Mutating a minibinder against an interleukin family protein

The binder covers two helical stretches and the connecting loop of its target, a mammalian interleukin family protein. This surface mixes hydrophobic and small polar side chains with several lysines and arginines. Every gain, loss and tie described here is a computed estimate rather than a measurement, as is every structure.

Target sequence: MKGSRLAFGLLSVMFCLLWAPSTGFKTLHLGSCVITTNLEEIQSGFSKIRDTVQAKDENIDIRILRRTESLQDTKPSARCCLLRHLLRLYLDRVFKNYQTFDHNTLRNISSLANSFLTIKKGLRLCHARMTCRCGEEATEKYSQILSHFEKLDLQEAVVKALGELDILLRWMEETE

Starting binder: MPSSSSFNLEFFRQMYESALREYRRVRRSGSSGRDRRIARELEEVIEFLAQFINILEEHEADD

Computed backbone of the complex, before any changes:
Amino acid sequence: MKGSRLAFGLLSVMFCLLWAPSTGFKTLHLGSCVITTNLEEIQSGFSKIRDTVQAKDENIDIRILRRTESLQDTKPSARCCLLRHLLRLYLDRVFKNYQTFDHNTLRNISSLANSFLTIKKGLRLCHARMTCRCGEEATEKYSQILSHFEKLDLQEAVVKALGELDILLRWMEETE
Amino acid sequence: MPSSSSFNLEFFRQMYESALREYRRVRRSGSSGRDRRIARELEEVIEFLAQFINILEEHEADD
């Protein structure tokens, strides 16, 4: 449990409405699919490796996530499917292919992978309930992202995709 | 690129096994402050490698 909780009596309860528990949890509204995740923990894990990973990206004029239409423009009905595909991309192709002997980097990648798997399991429940259906927008956007990933040599793509987590995490943070 | 999944898990499994071997060696050879520090570092490496391998295996089984 991070941070402390201060409770005021009744009034400035507006204060209670604005004072979120300092757990770092965020509710993601992905169309009809609603899940909760510890986004602060994910952001913290990435921040500890961000500079190292982004410094290794020698293809600074190429973007995997940014070269497609902005994630921010994704309609609510397409968010769940698109996020599910992106989590699978990172688990299938990025985290396990980032080979390093740096213990700090490995520790934080392991933590990120754990968080991503947890979110993916939550989205699987939505999929089972038919609230995470894939439509044309999500399929097209993911196809473009995957195409950009596959145009790079695997190790270059892995380093770039890992460094672009700030883009993915910002999208998750801004999803209401 | 057929076996790339298996190959990359093997990389981490080999790293895990190497860390275990080194940990056992350090534990047998002494109890100096330096040896204790090295053993503690290896325990951390072993722990997060075991977690990471398990996460990747669970993901593959879940998919």
């Amino acid at each position: 449990m991070k941070g402390s909780r201060l409770a005021f009596g009744l009034l400035s309860v507006m204060f209670c409405l604005l004072w979120a528990p300092s757990t770092g949890f965020k509710t993601l509204h992905l169309g009809s699919c609603v899940i909760t995740t510890n986004l602060e923990e994910i952001q913290s894990g990435f921040s500890k490796i961000r500079d190292t990973v982004q410094a290794k990206d020698e293809n600074i004029d190429i973007r995997i996530l940014r070269r497609t239409e902005s994630l921010q423009d994704t309609k609510p009905s397409a968010r769940c499917c698109l996020l599910r595909h992106l989590l699978r991309l990172y688990l299938d192709r990025v985290f396990k292919n980032y080979q390093t002997f740096d213990h700090n980097t490995l520790r934080n990648i392991s933590s990120l992978a754990n968080s991503f798997l947890t979110i993916k399991k939550g989205l699987r429940l939505c999929h089972a309930r038919m609230t995470c259906r894939c439509g044309e927008e999500a399929t097209e956007k993911y196809s473009q992202i995957l195409s950009h990933f596959e145009k790079l040599d695997l190790q270059e793509a892995v380093v770039k995709a890992l460094g672009e987590l700030d883009i993915l995490l910002r999208w998750m943070e801004e999803t209401e | 690129m057929p076996s790339s999944s298996s190959f990359n898990l093997e990389f981490f499994r080999q790293m895990y096994e190497s860390a275990l071997r080194e940990y056992r060696r350090v534990r047998r050879s002494g109890s100096s402050g330096r040896d204790r520090r090295i053993a503690r570092e290896l325990e951390e490496v072993i722990e997060f490698l075991a977690q990471f391998i398990n996460i990747l295996e669970e993901h593959e089984a879940d998919d």

The binder has 63 residues and meets the target with two helices. Residues numbered 88 and above belong to the target. Each variant is built on the running best, initially the starting binder.

Relative to the running best, is the F12A variant predicted to be a tighter or a looser binder?

Result: Looser. Phe12, on the binder's first helix, rests against target Lys96. Alanine probably cannot cover the lysine's hydrocarbon stem as the ring does, though the variant has no reliable bound structure to confirm this.

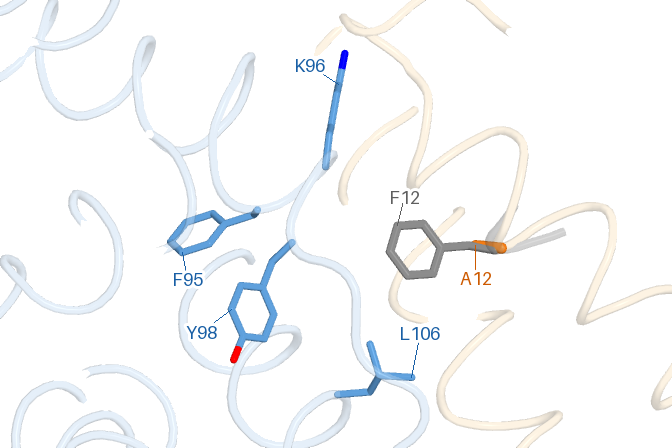
F12A near target Phe95 and Lys96, with the old side chain gray, the new one orange and target residues blue. Each close-up shows one of several predicted models, with close polar atoms joined by dashes; some don't hold up in repeat predictions, and the text doesn't count them.

Is E58L a neutral change as far as predicted binding goes?

Result: No, it's very detrimental. Glu58, on the binder's second helix, touches target Leu117 and forms a salt bridge with Lys121. The variant's placement is uncertain, but leucine has no charge to offer the lysine, a likely cause of the loss.

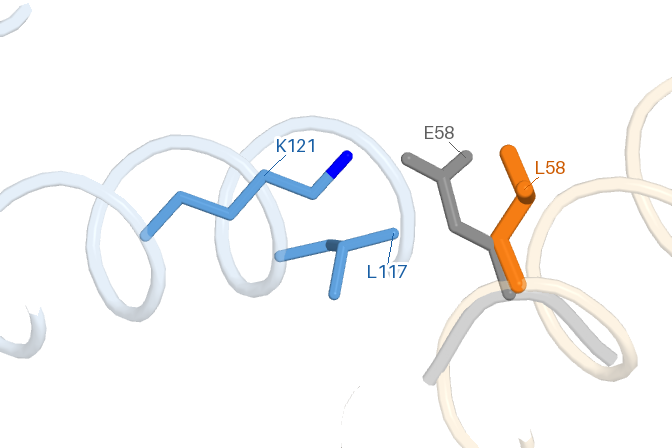
E58L beside target Leu117 and Lys121.

Does I55L/E60Q make this a weaker binder in the model?

Result: Yes, much weaker. Binder Ile55 sits against target Ala113, Asn114 and Leu117, while Glu60 pairs with Lys96. Leucine branches differently and glutamine drops the charge. Either could be responsible, and no dependable complex emerges.

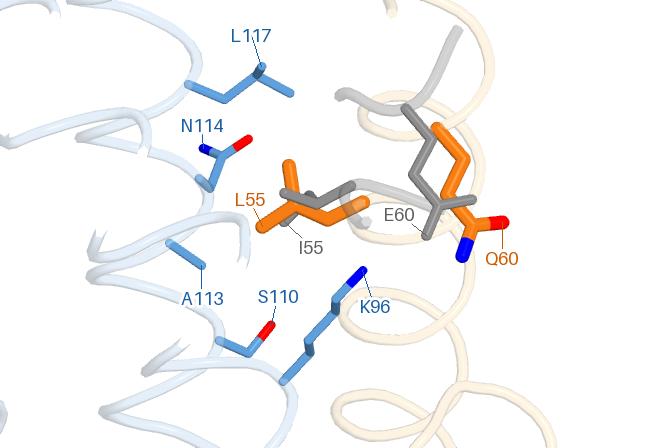
I55L/E60Q with target Lys96, Ala113, Asn114 and Leu117.

Can the F12M variant be expected to out-bind the running best?

Result: No, it falls short. Methionine is hydrophobic, but its flexible chain may be a poor substitute for a flat ring against target Lys96. Its own contacts cannot be assigned with confidence.

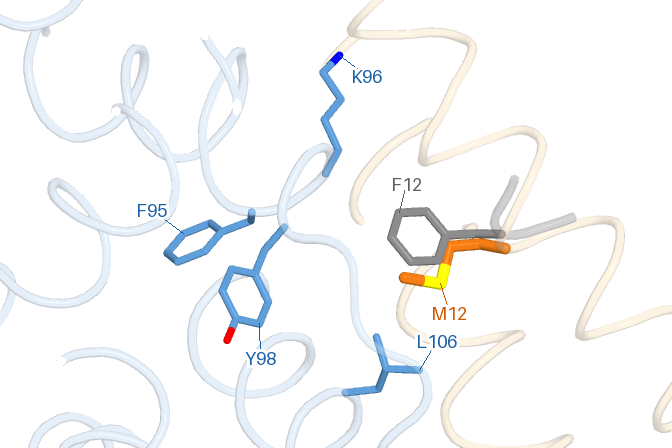
F12M near target Phe95, Lys96 and Leu106.

If the F11Y/F48S variant were made, would it be expected to lose grip on the target?

Result: No, its predicted grip stays about the same. Binder Tyr11 keeps the contact with target Gln99 but loses Phe101, as does binder Met15. Ser48 touches target Leu106, where Phe48 lay against His103 and Arg107. These shifts may be minor or may cancel, and neither mutation is kept.

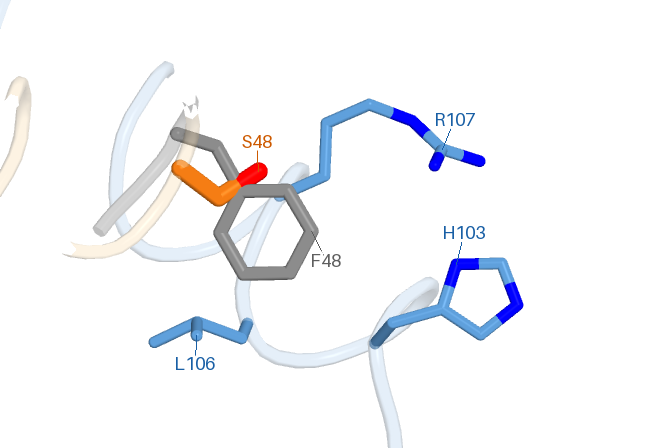
F48S with target His103, Leu106 and Arg107.

Is the E60Y/D63E variant modelled as tighter or looser than the running best?

Result: Far looser, with no trustworthy bound arrangement. Tyrosine cannot reproduce the salt bridge from binder Glu60 to target Lys96. Glutamate keeps the charge of the terminal Asp63, but its extra length might disturb the pairing with target Arg88 and Lys120. The two effects cannot be separated.

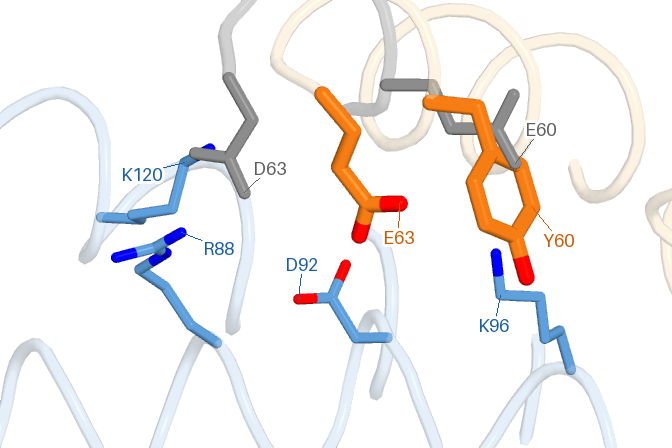
E60Y/D63E laid onto the earlier design's pose, with target Arg88, Lys96 and Lys120.

Is Q51E/E58N neutral for computed binding?

Result: No, it's strongly detrimental. Binder Gln51 only grazes target Ser110 and Asn114, whereas Glu58 pairs with Lys121. The shorter, uncharged Asn58 would forfeit that salt bridge, echoing E58L, but the new charge at 51 may also matter. Where this variant sits is unclear.

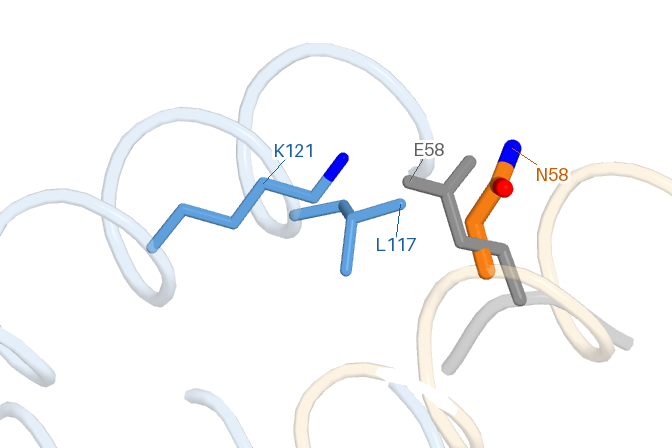
E58N beside target Leu117 and Lys121.

Does E41L weaken predicted binding?

Result: Yes, it does. Binder Glu41, on the second helix, has no lasting contact with the target, and the leucine variant cannot be placed reliably. The contacts do not explain this loss.

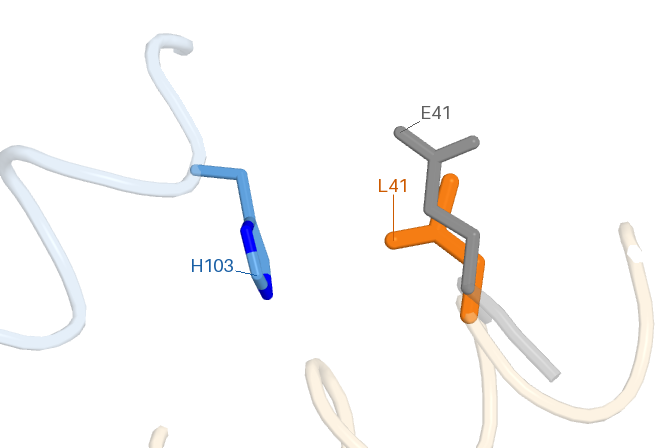
E41L with target His103.

Can the F11V variant out-bind the running best in the model?

Result: No, it roughly ties and is not kept. Binder Phe11 lies against Gln99 and Phe101 in the target's loop, while the smaller valine makes no consistent contact. That packing seems to contribute little in this design.

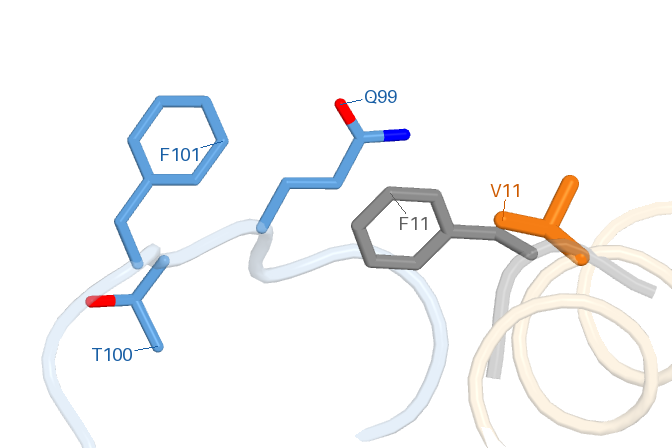
F11V near target Gln99, Thr100 and Phe101.

Would the F48S/I55V variant be expected to lose grip on the target?

Result: No, its predicted grip tightens. Binder Ser48 gives up target His103, keeps Arg107 and gains a backbone hydrogen bond to Ser110. Val55 retains the isoleucine's contacts with Ala113, Asn114 and Leu117. Nearby, binder Gln51 now hydrogen-bonds to the Ser110 backbone and leans on Asn114, and the Phe52 backbone also bonds to Ser110. Smaller side chains may let the helix settle closer, though neither mutation can take sole credit. Both are carried forward.

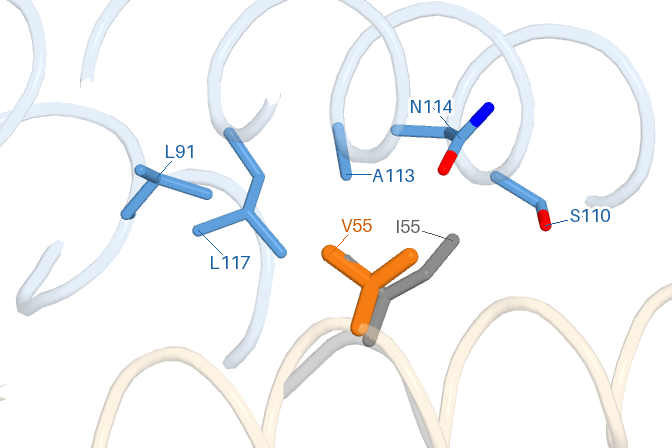
I55V among target Ala113, Asn114 and Leu117.

Relative to the new running best, is H59Y predicted to bind more tightly or more loosely?

Result: More loosely. Binder His59 nestles against target Leu91, Asp92 and Lys120 and hydrogen-bonds to Asp92. Tyrosine keeps the packing and adds Leu117, but loses that bond. Binder Gln51 also loses its hold on Asn114 and the Ser110 backbone, suggesting that the larger ring shifts the helix.

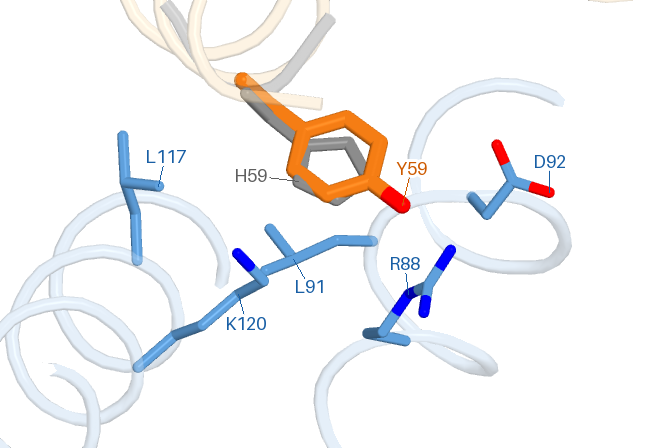
H59Y among target Leu91, Asp92, Leu117 and Lys120.

Is N8M/S48W a neutral change for modelled binding?

Result: No, it's detrimental. Binder Met8 trades a hydrogen bond to target Asn97 for packing against Lys96. Trp48 adds His103 and Leu106 to the serine's contacts. Meanwhile, binder Phe11 and Met15 lose touch with the target's loop. The added bulk may displace the first helix, but neither mutation is tested alone.

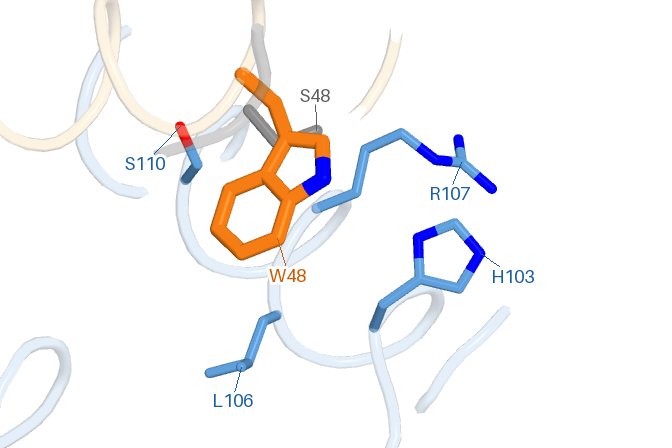
S48W with target His103, Leu106, Arg107 and Ser110.

Does E44D make the binder weaker, as computed?

Result: No, predicted binding is essentially unchanged. Binder Glu44 rests on target His103, whereas the shorter aspartate just brushes Arg107, and binder Gln51 slips off Asn114. Neither lost contact appears decisive, and Glu44 stays.

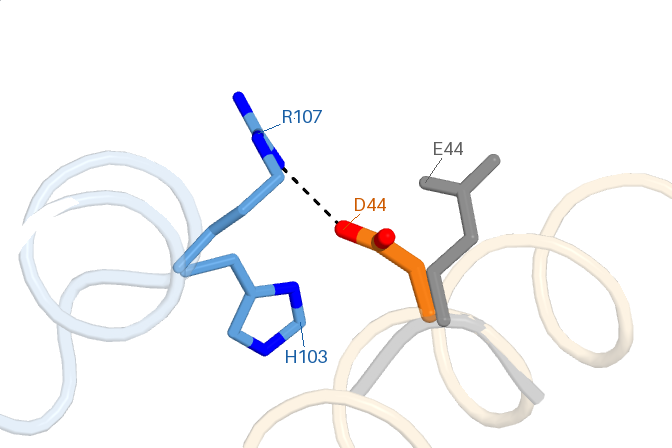
E44D near target His103 and Arg107.

Can the F12V variant beat the running best in predicted affinity?

Result: No, it falls far short. Valine hardly reaches target Lys96, on which the ring rested. Binder Phe11 also loses Phe101, and Gln51 loses its hydrogen bonds to Ser110. Together with the alanine and methionine variants, this suggests that a ring at 12 helps seat both helices.

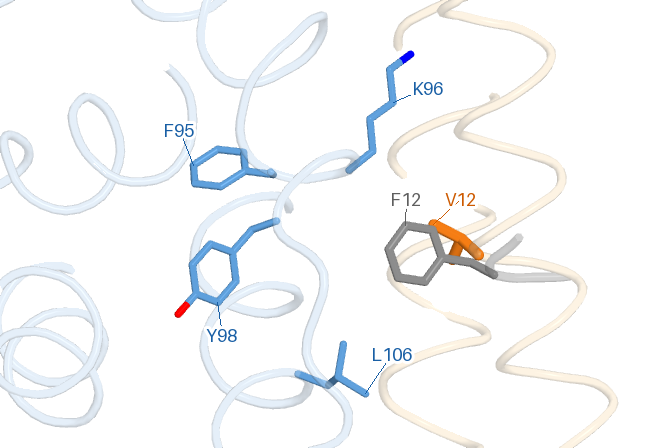
F12V near target Phe95, Lys96 and Leu106.

If the N8A variant were made, would its grip be expected to loosen?

Result: No, it is predicted to tighten. Binder Asn8 hydrogen-bonds to target Asn97, while alanine instead sits against Lys96, joined by binder Ser5. A small, helix-favoring residue may bring this end of the helix closer to the lysine's stem. N8A joins F48S/I55V in the running best.

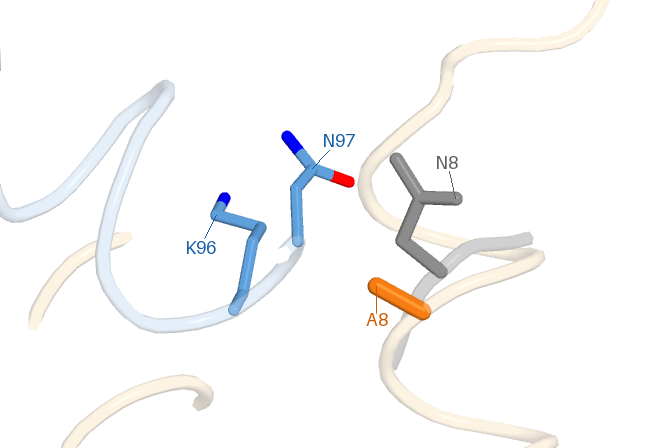
N8A beside target Lys96 and Asn97.

Against this running best, is F12Y/V45S a tighter or a looser binder in the model?

Result: Neither; predicted affinity is about level. Binder Tyr12 keeps the ring's contacts, now target Lys96 and Leu106, adds Gln99, and hydrogen-bonds to the backbones of Lys96 and Tyr98. Ser45 replaces valine's packing against target His103 with a hydrogen bond, and binder Ser5 leaves Lys96. The new bonds may only repay the cost of taking polar groups out of water. The pair is not kept.

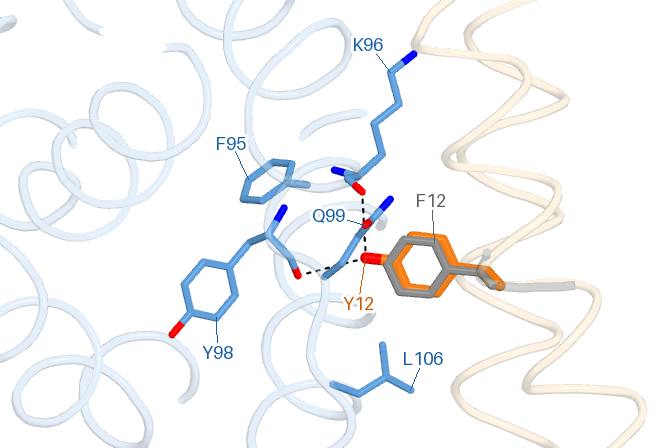
F12Y with target Lys96, Tyr98, Gln99 and Leu106.

Is F11A/L49F neutral as far as predicted binding goes?

Result: No, it's highly detrimental, and no credible complex emerges. Alanine removes the binder's ring from target Gln99 and Phe101, while phenylalanine enlarges a residue that touches Leu106. Since F11V is tolerated in an earlier design, crowding at 49 is plausible, but unproven.

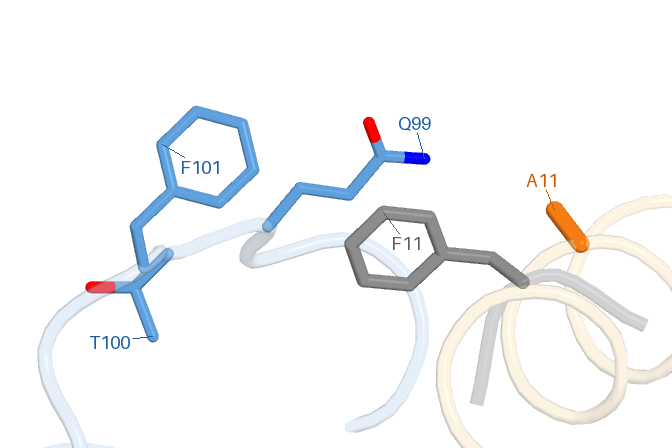
F11A near target Gln99, Thr100 and Phe101.

Does F52L make this a weaker binder, by prediction?

Result: No, a stronger one. Binder Phe52 touches target Phe95, Lys96, Ile109, Ser110 and Ala113. Leucine keeps only Ser110, including the backbone hydrogen bond. Elsewhere, however, binder Ser48 gains target Leu106, Leu56 gains Leu91 and His59 gains Arg88. Removing the ring may let the whole helix fit better. F52L is carried forward.

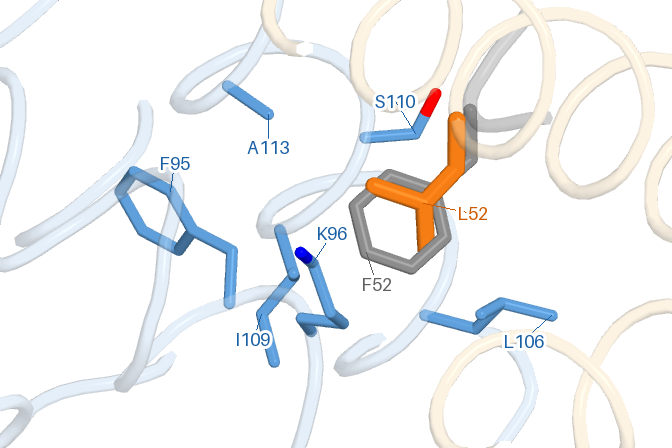
F52L among target Phe95, Ile109, Ser110 and Ala113.

Can the E58Q/H59Y variant be expected to out-bind the running best?

Result: No, it falls far short. Binder Gln58 still touches target Leu117, but the salt bridge to Lys121 becomes a hydrogen bond. Tyr59 loses target Arg88 and the bond to Asp92, and binder Leu56 parts from Leu91. Given the earlier losses at both positions, each mutation probably contributes.

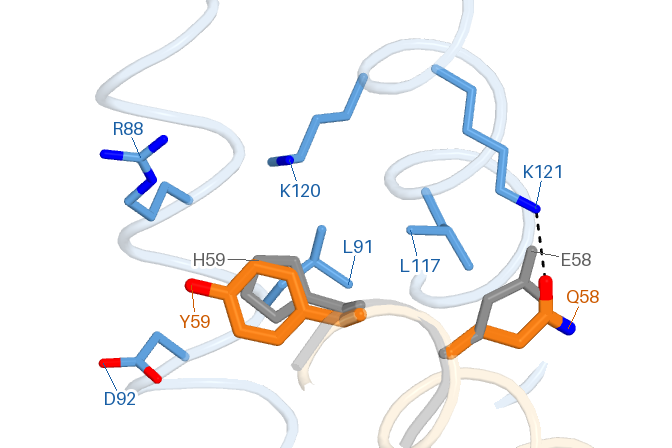
E58Q/H59Y with target Arg88, Asp92, Leu117 and Lys121.

The overall best design is N8A/F48S/F52L/I55V, predicted to bind far better than the start, with a confidently modelled interface.

Final binder: MPSSSSFALEFFRQMYESALREYRRVRRSGSSGRDRRIARELEEVIESLAQLINVLEEHEADD

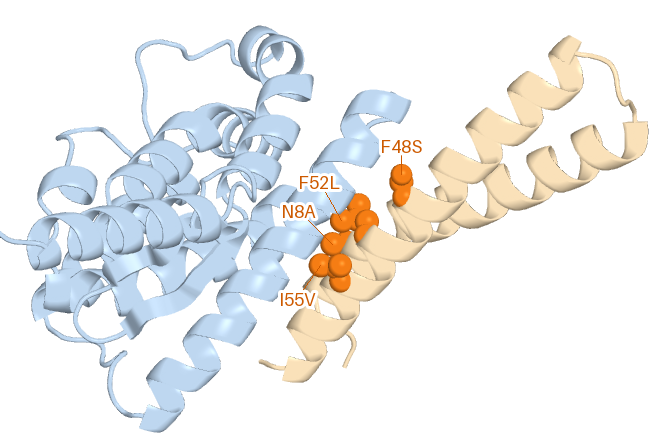
The whole final complex, with the target pale blue, the binder pale orange and side chains that differ from the start as orange spheres.

What does this target want from a binder? At the charged end of the site, the predictions favor glutamate at binder position 58, facing target Lys121, and histidine at 59, bonded to Asp92. Binder Asp62 and Asp63 add salt bridges to target Arg124, Arg88 and Lys120, though neither is tested alone.

Along the target helix from Leu106 to Leu117, the predictions favor modest side chains: binder Ser48 and Val55 as a pair, and Leu52, with Gln51 hydrogen-bonding to target Ser110. Around target Lys96 they favor a small alanine at binder position 8 and an aromatic ring at 12. Positions 11 and 44 appear more forgiving.

The predictions argue against removing the ring at 12 or the charge at 58, and against tyrosine at 59 or leucine at 41. Bulkier residues at 48 or 49 and replacements for Glu60 also look unfavorable, although that evidence comes only from paired mutations.